Client: The target is a DegV family protein from a viral metagenome.

Target sequence: MPIILISVDSANKNLSEFDKMGDVVVDVVLESTDVRSKAIGDFLSTKMLLKTRLSLDRLDERGVDESEIDAGIRMQAAVNMLRKLNIQNAMIISHHSVFNSWNKGVIKDEWDIIGMT

Starting minibinder sequence: QSFLPIEKVERDPEALALRLPIWQQEKKEAGIVVSPEEAADLISRVIRFASENGYSVEFESLTQATIRRQ

In silico complex, binder last:
């Protein structure tokens, strides 16, 4: 099942491409508590159907004293929660520091769609 | 209309807080009316359970919430 990953660090370049999708329905959006993540979620809610939105501090930017391993573990926990709840279509709005700690290179400069396994 | 005790379905406080807005969206799509009193009671129980287990939960709406570790 695909997960749409959106980074606040590159989001302004990517948001217009969602207009092309037209009929996208997202069952669950997980957002960091960063105001930029909220702004992206708010903007996308005017363009597509976001059925449920949850802001989670586990998706916040990597802490100054936080290891890559620990940031990756908390990102993985968010993905595992989506699997546990059998979410069909999901979006995660977070930060390059979190995504790269979880899976280096999973997002380069833009949004991406990945499969959940 | 009796409400299912969702805190017995999910023991992880963070996942439980996620299940509530998902459940409310499912009821809305099914056309099932949930009284304001039933909705408020469920929200209060989820918040209390989460708080007892180290999380704060705030609901901005029936389908939007913020979850923080205390």

Consultant: None of these binders has been made or assayed, so every structure and binding effect here is a prediction.

Client: Is the predicted effect of the binder substitution T63Q on affinity positive, negative, or null?

Consultant: Null. This loop residue hydrogen bonds to target R53, backbone to backbone. Glutamine keeps that bond and adds one to target T52, with no apparent benefit. The parent sequence, meaning the best design so far, remains the starting one.

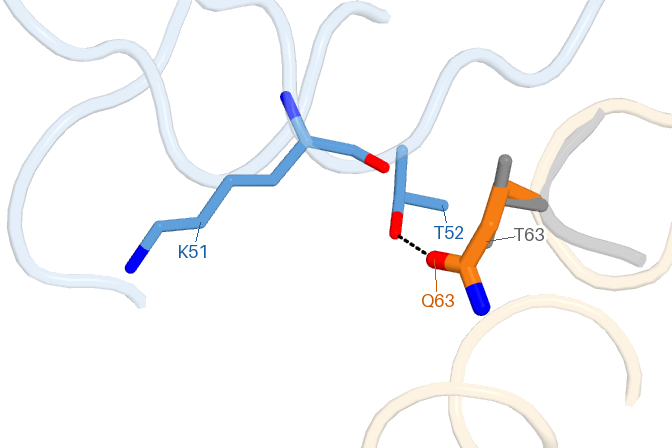
T63Q beside target K51 and T52, with the old side chain gray, the new one orange and target residues blue. In every panel, a dashed line is a polar contact in that particular model; only those that persist from model to model count as bonds in the text.

Client: How does the D12N mutant fare in the predictions against the parent sequence?

Consultant: It fares far worse. D12 lies in a binder loop and only grazes target K84, yet with asparagine the binder cannot be placed reliably. The negative charge may attract that lysine or steady the start of the following helix; so faint a contact doesn't explain the loss alone.

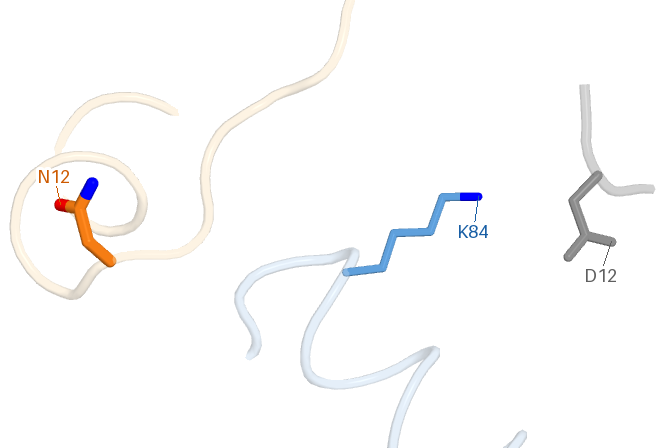
D12N laid onto the parent's pose, near target K84.

Client: What's the expected binding outcome of R69I?

Consultant: A large reduction. R69, in the binder's second strand, makes a backbone hydrogen bond to target D57, and the mutant has no dependable binding mode. Isoleucine could in principle make that bond too, so arginine's long, charged side chain may matter in another way.

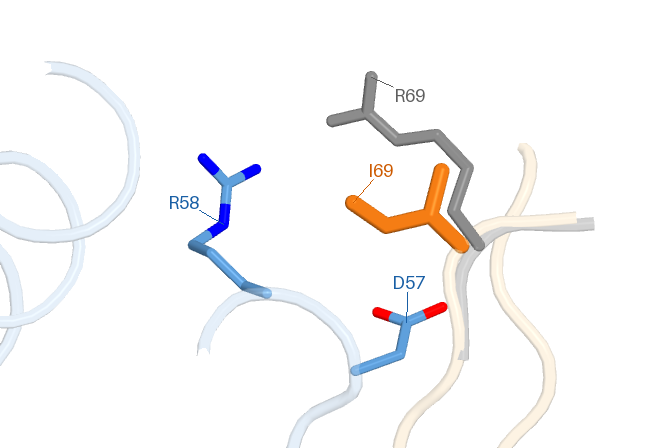
R69I with target D57 and R58.

Client: In terms of modelled binding, is A65Y an improvement or a regression?

Consultant: A regression. A65, in the same strand, pairs its backbone with those of target R53 and S55. Tyrosine preserves the pairing and adds contact with target L54, so the contacts don't account for the decline. Perhaps the ring is too bulky to sit comfortably there.

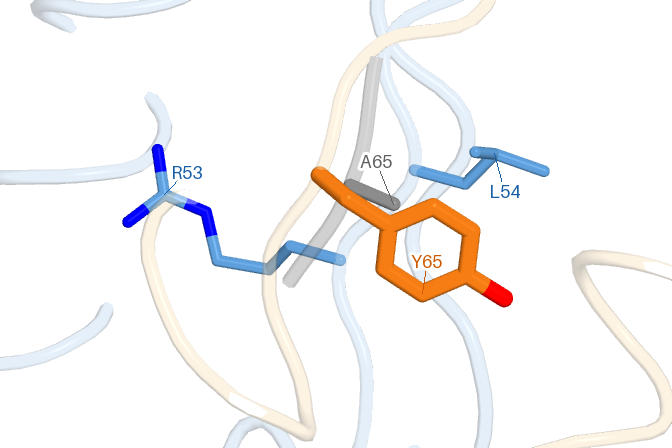
A65Y with target R53 and L54.

Client: Would Q25W hurt how this binder sticks to the target?

Consultant: Yes, it's predicted to hurt badly. Q25, on the binder's second helix, rests against target K51. With tryptophan, no convincing complex emerges. A flexible polar side chain probably suits the space beside that lysine better than a large, rigid ring.

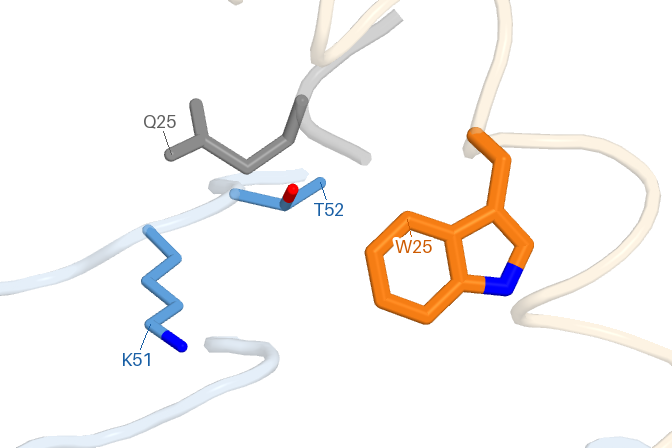
Q25W laid onto the parent's pose, beside target K51 and T52.

Client: Is the computed effect of I67H on affinity positive, negative, or null?

Consultant: Strongly negative. I67 makes strand hydrogen bonds with the backbone of target S55 and D57 while leaning on target L56. Histidine leaves the binder's position uncertain, plausibly because a polar ring is a poor partner for that leucine.

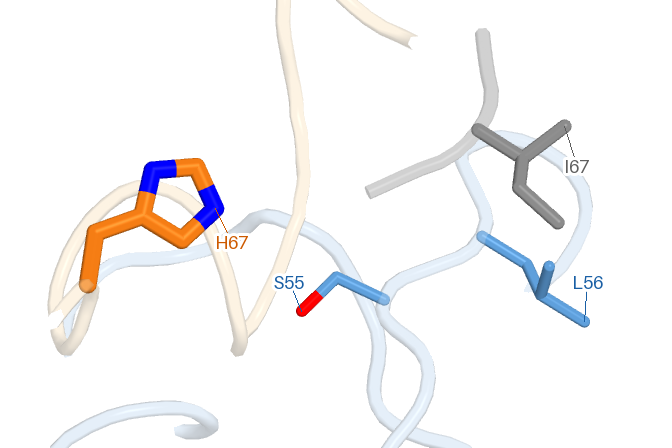
I67H laid onto the parent's pose, with target S55 and L56.

Client: Briefly, how is E29H expected to fare against the parent sequence?

Consultant: It fares worse. E29, on the second helix, forms a salt bridge with target K51. Histidine, mostly uncharged, holds no lasting contact with the target. The binder also shifts, and its I22 leaves target V28, suggesting that the charge pair helps position the helix.

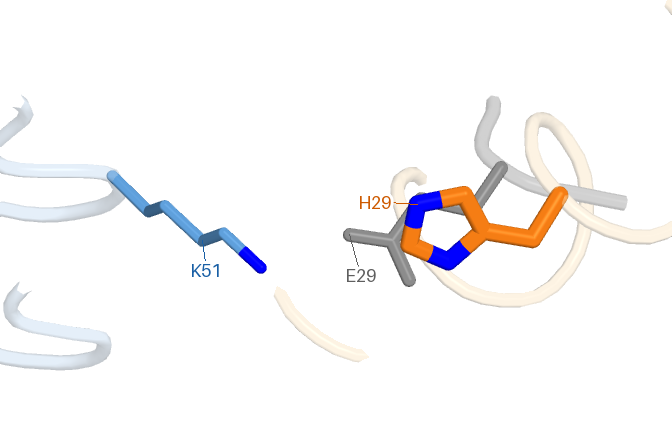
E29H near target K51, with the parent laid onto the new pose.

Client: What's the predicted binding outcome of I67N?

Consultant: A large reduction. Where isoleucine lies against target L56 within the paired strand, asparagine yields no trustworthy arrangement. Two polar replacements of different sizes now point to a need for hydrophobic contact here, which may also shelter the backbone hydrogen bonds from water.

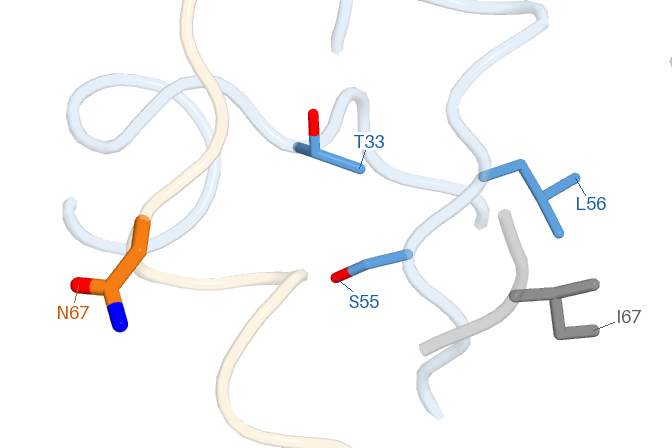
I67N laid onto the parent's pose, with target T33, S55 and L56.

Client: For predicted binding, is L18I an improvement or a regression?

Consultant: A severe regression. L18 reaches from the second helix into a hydrophobic patch formed by target V28, L54 and L85. Isoleucine is just as greasy, but the mutant finds no clear seat on the target. Its branch lies closer to the backbone, which may spoil the fit and suits a helix less well.

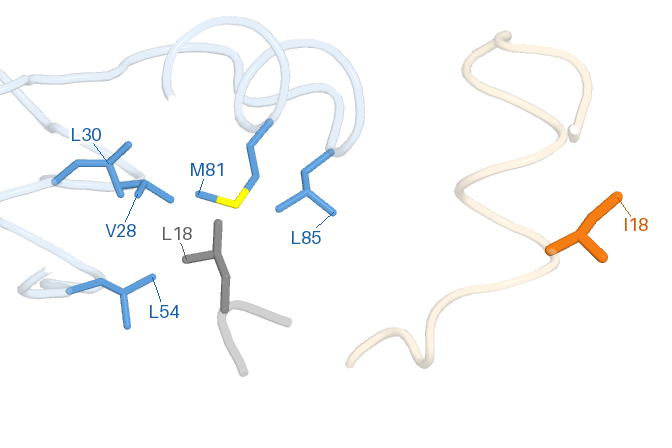
L18I laid onto the parent's pose, among target V28, L30, L54, M81 and L85.

Client: Would A65D hurt binding?

Consultant: Yes, it's expected to hurt a great deal. Alanine's backbone pairs with target R53 and S55, whereas the aspartate mutant has no well-defined placement. It would probably put a charge against hydrophobic target L54. Taken with the tyrosine result, this suggests a site for something small and nonpolar.

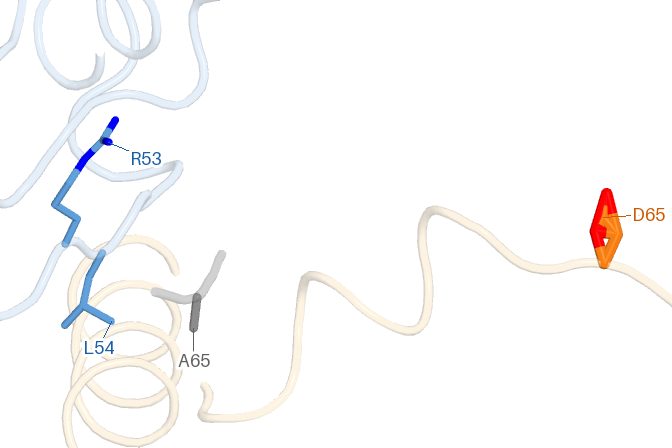
A65D laid onto the parent's pose, beside target R53 and L54.

Client: Is the modelled effect of E29L on affinity positive, negative, or null?

Consultant: Strongly negative. Leucine cannot replace the salt bridge to target K51, and the complex becomes uncertain. Both substitutions at this position remove the negative charge and both lose ground, so that charge is likely what counts.

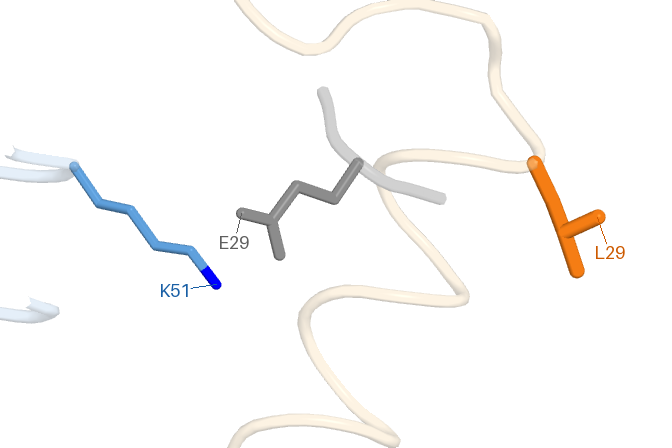
E29L laid onto the parent's pose, near target K51.

Client: How does A15M fare in the predictions against the parent sequence?

Consultant: It fares far better. A15, on the second helix, touches only target M81, while methionine extends to K84 and L85 too. Binder E14 gains contact with target M81, and binder I22 with target T52 and L85, though binder P21 loses T52. The gain could come from the longer side chain or from the helix settling differently. A15M joins the parent sequence.

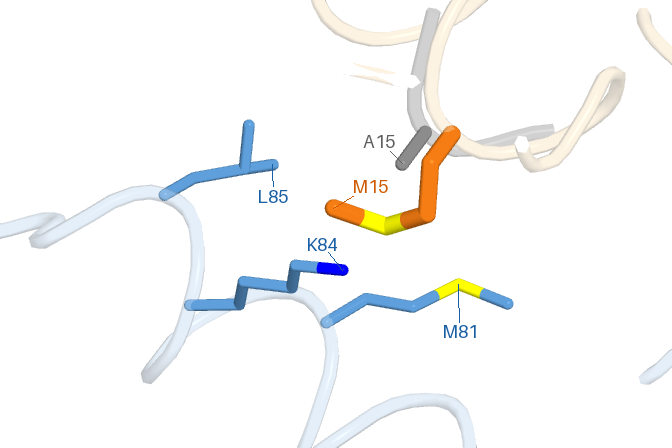
A15M with target M81, K84 and L85.

Client: What's the computed binding outcome of Q25P?

Consultant: A large reduction. Glutamine lies against target K51; proline keeps no consistent contact, and the binder adopts a different pose. Proline lacks the backbone amide hydrogen that a helix relies on, so it may distort the second helix as well.

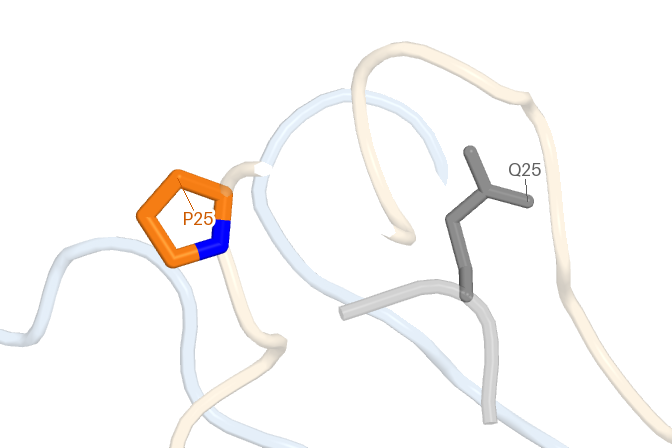
Q25P, with the parent laid onto the new pose and no target residue near enough to draw.

Client: In terms of expected binding, is I22V an improvement or a regression?

Consultant: An improvement. I22, on the second helix, touches target V28, T52 and L85, and valine keeps only T52. Binder R19 also loses target L85, and binder P21 loses target L54. Those losses don't explain a gain, though the smaller side chain might relieve crowding. The parent sequence now carries A15M and I22V.

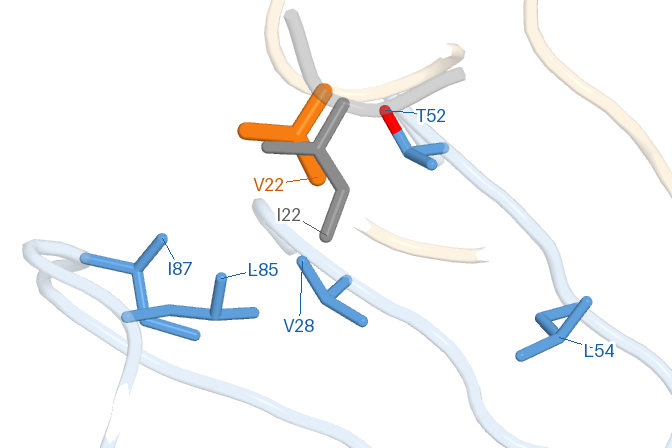
I22V with target V28, T52, L54, L85 and I87.

Client: Would L18H hurt how the binder sticks?

Consultant: Yes, it's predicted to hurt severely. In the current parent sequence, L18 nestles among target L30, L54, M81 and L85. With histidine, no credible docking remains, probably because a polar ring is costly to bury there. Along with L18I, this implies that both shape and hydrophobicity matter.

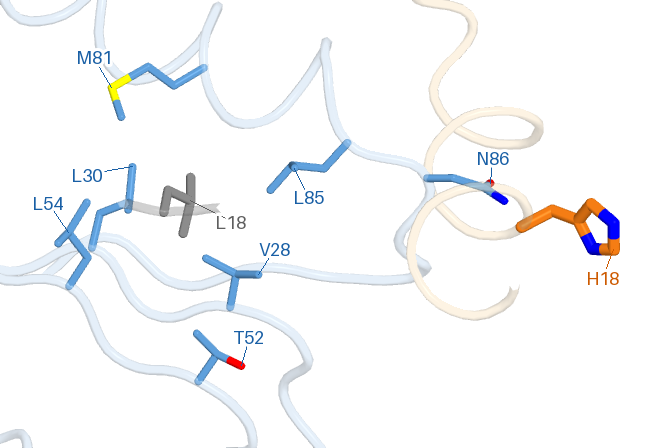
L18H laid onto the parent's pose, among target residues including L30, L54, M81 and L85.

Client: Is the predicted effect of Q64L on affinity positive, negative, or null?

Consultant: Strongly negative. Q64, in the second strand, lies along target R53, and the leucine mutant cannot be positioned with any certainty. Glutamine's polar tip may be a better neighbor for the charged arginine than a hydrocarbon is.

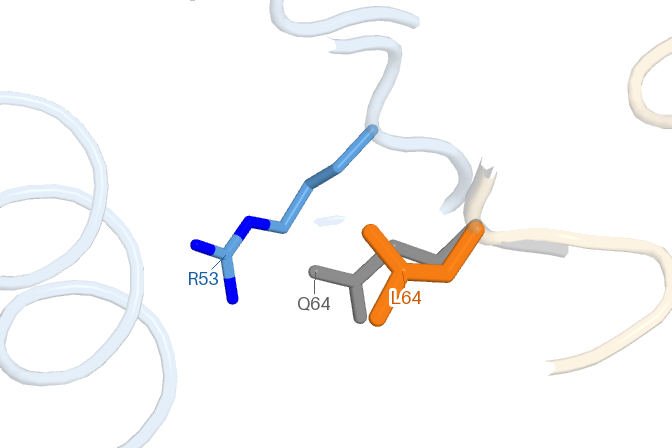
Q64L beside target R53.

Client: And how is Q64M expected to fare against the parent sequence?

Consultant: It fares far worse. Methionine still touches target R53, although binder E29 loses its close packing against target K51. That small change hardly explains so large a drop. Still, branched and unbranched nonpolar replacements both suffer, which suggests that polarity matters at position 64.

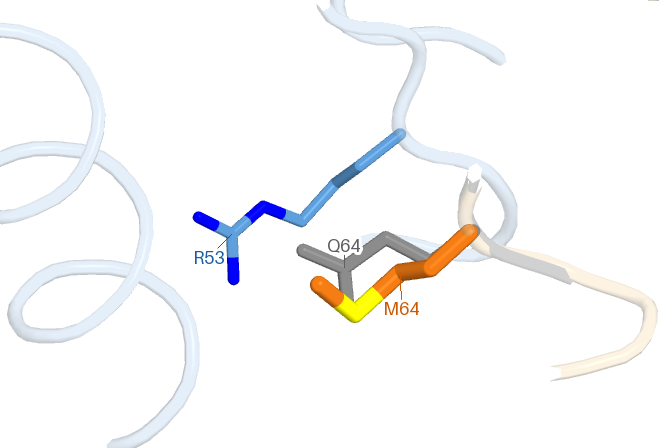
Q64M beside target R53.

Client: What's the modelled binding outcome of P21L?

Consultant: An improvement. P21, within the second helix, touches target T52. Leucine keeps that contact and reaches target L54, while binder R19 regains target L85. It plausibly covers more of the hydrophobic patch, and removing proline may also make the helix more regular. P21L joins the parent sequence.

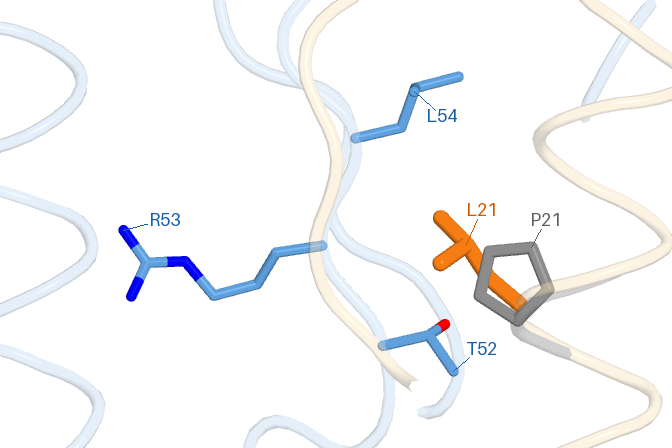
P21L with target T52, R53 and L54.

Client: For predicted binding, is M15G an improvement or a regression?

Consultant: Neither; it performs on par, so methionine stays. M15 now contacts target M81 and K84, whereas glycine only brushes M81. The contacts don't explain the tie, and it cautions against crediting the A15M gain simply to bulk. With L21 and V22 present, the helix may depend less on position 15.

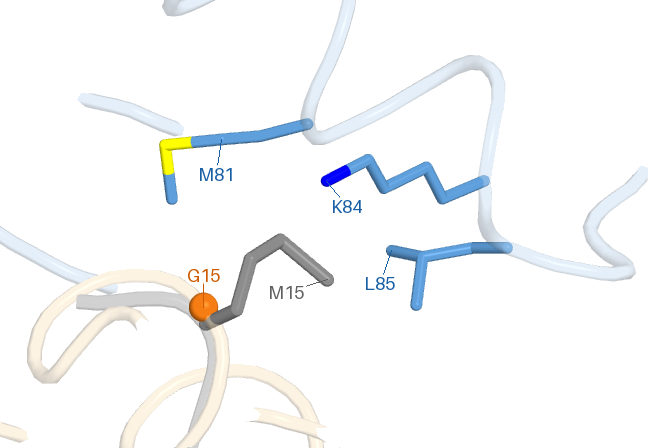
M15G with target M81, K84 and L85.

Client: Which design comes out best overall?

Consultant: The one carrying A15M, P21L and I22V. It is predicted to bind far better than the starting design, and its interface is modelled with confidence.

Final sequence: QSFLPIEKVERDPEMLALRLLVWQQEKKEAGIVVSPEEAADLISRVIRFASENGYSVEFESLTQATIRRQ

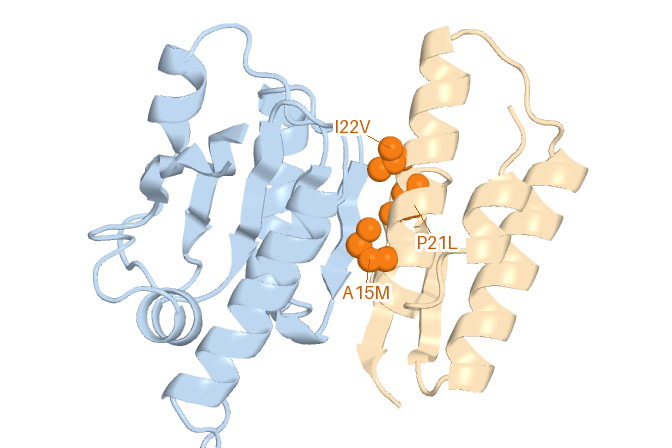
The final complex, with the target pale blue, the binder pale orange and side chains that differ from the start as orange spheres.

Client: So what does this target want from a binder?

Consultant: The predictions favor a strand and a helix working together. Binder residues 63 to 69 run along target R53, S55 and D57, held by backbone hydrogen bonds, but their side chains still matter. The preferences are small, nonpolar alanine at 65, hydrophobic isoleucine at 67 against target L56, polar glutamine at 64 beside target R53, and arginine over isoleucine at 69. Position 63 accepts threonine or glutamine.

On the helix, they favor leucine at 18 in the patch of target L30, L54, M81 and L85, another leucine at 21 over target T52 and L54, and the smaller valine at 22. Methionine beats alanine at 15, though glycine matches it in the final setting. Target K51 is best met by glutamine at 25 and a negative charge at 29, and the loop before the helix does better keeping D12.

They disfavor polar side chains at binder positions 18 and 67, even the similar isoleucine at 18, a large ring or an acid at 65, nonpolar replacements at 64, tryptophan or proline at 25, and losing the negative charge at 12 or 29.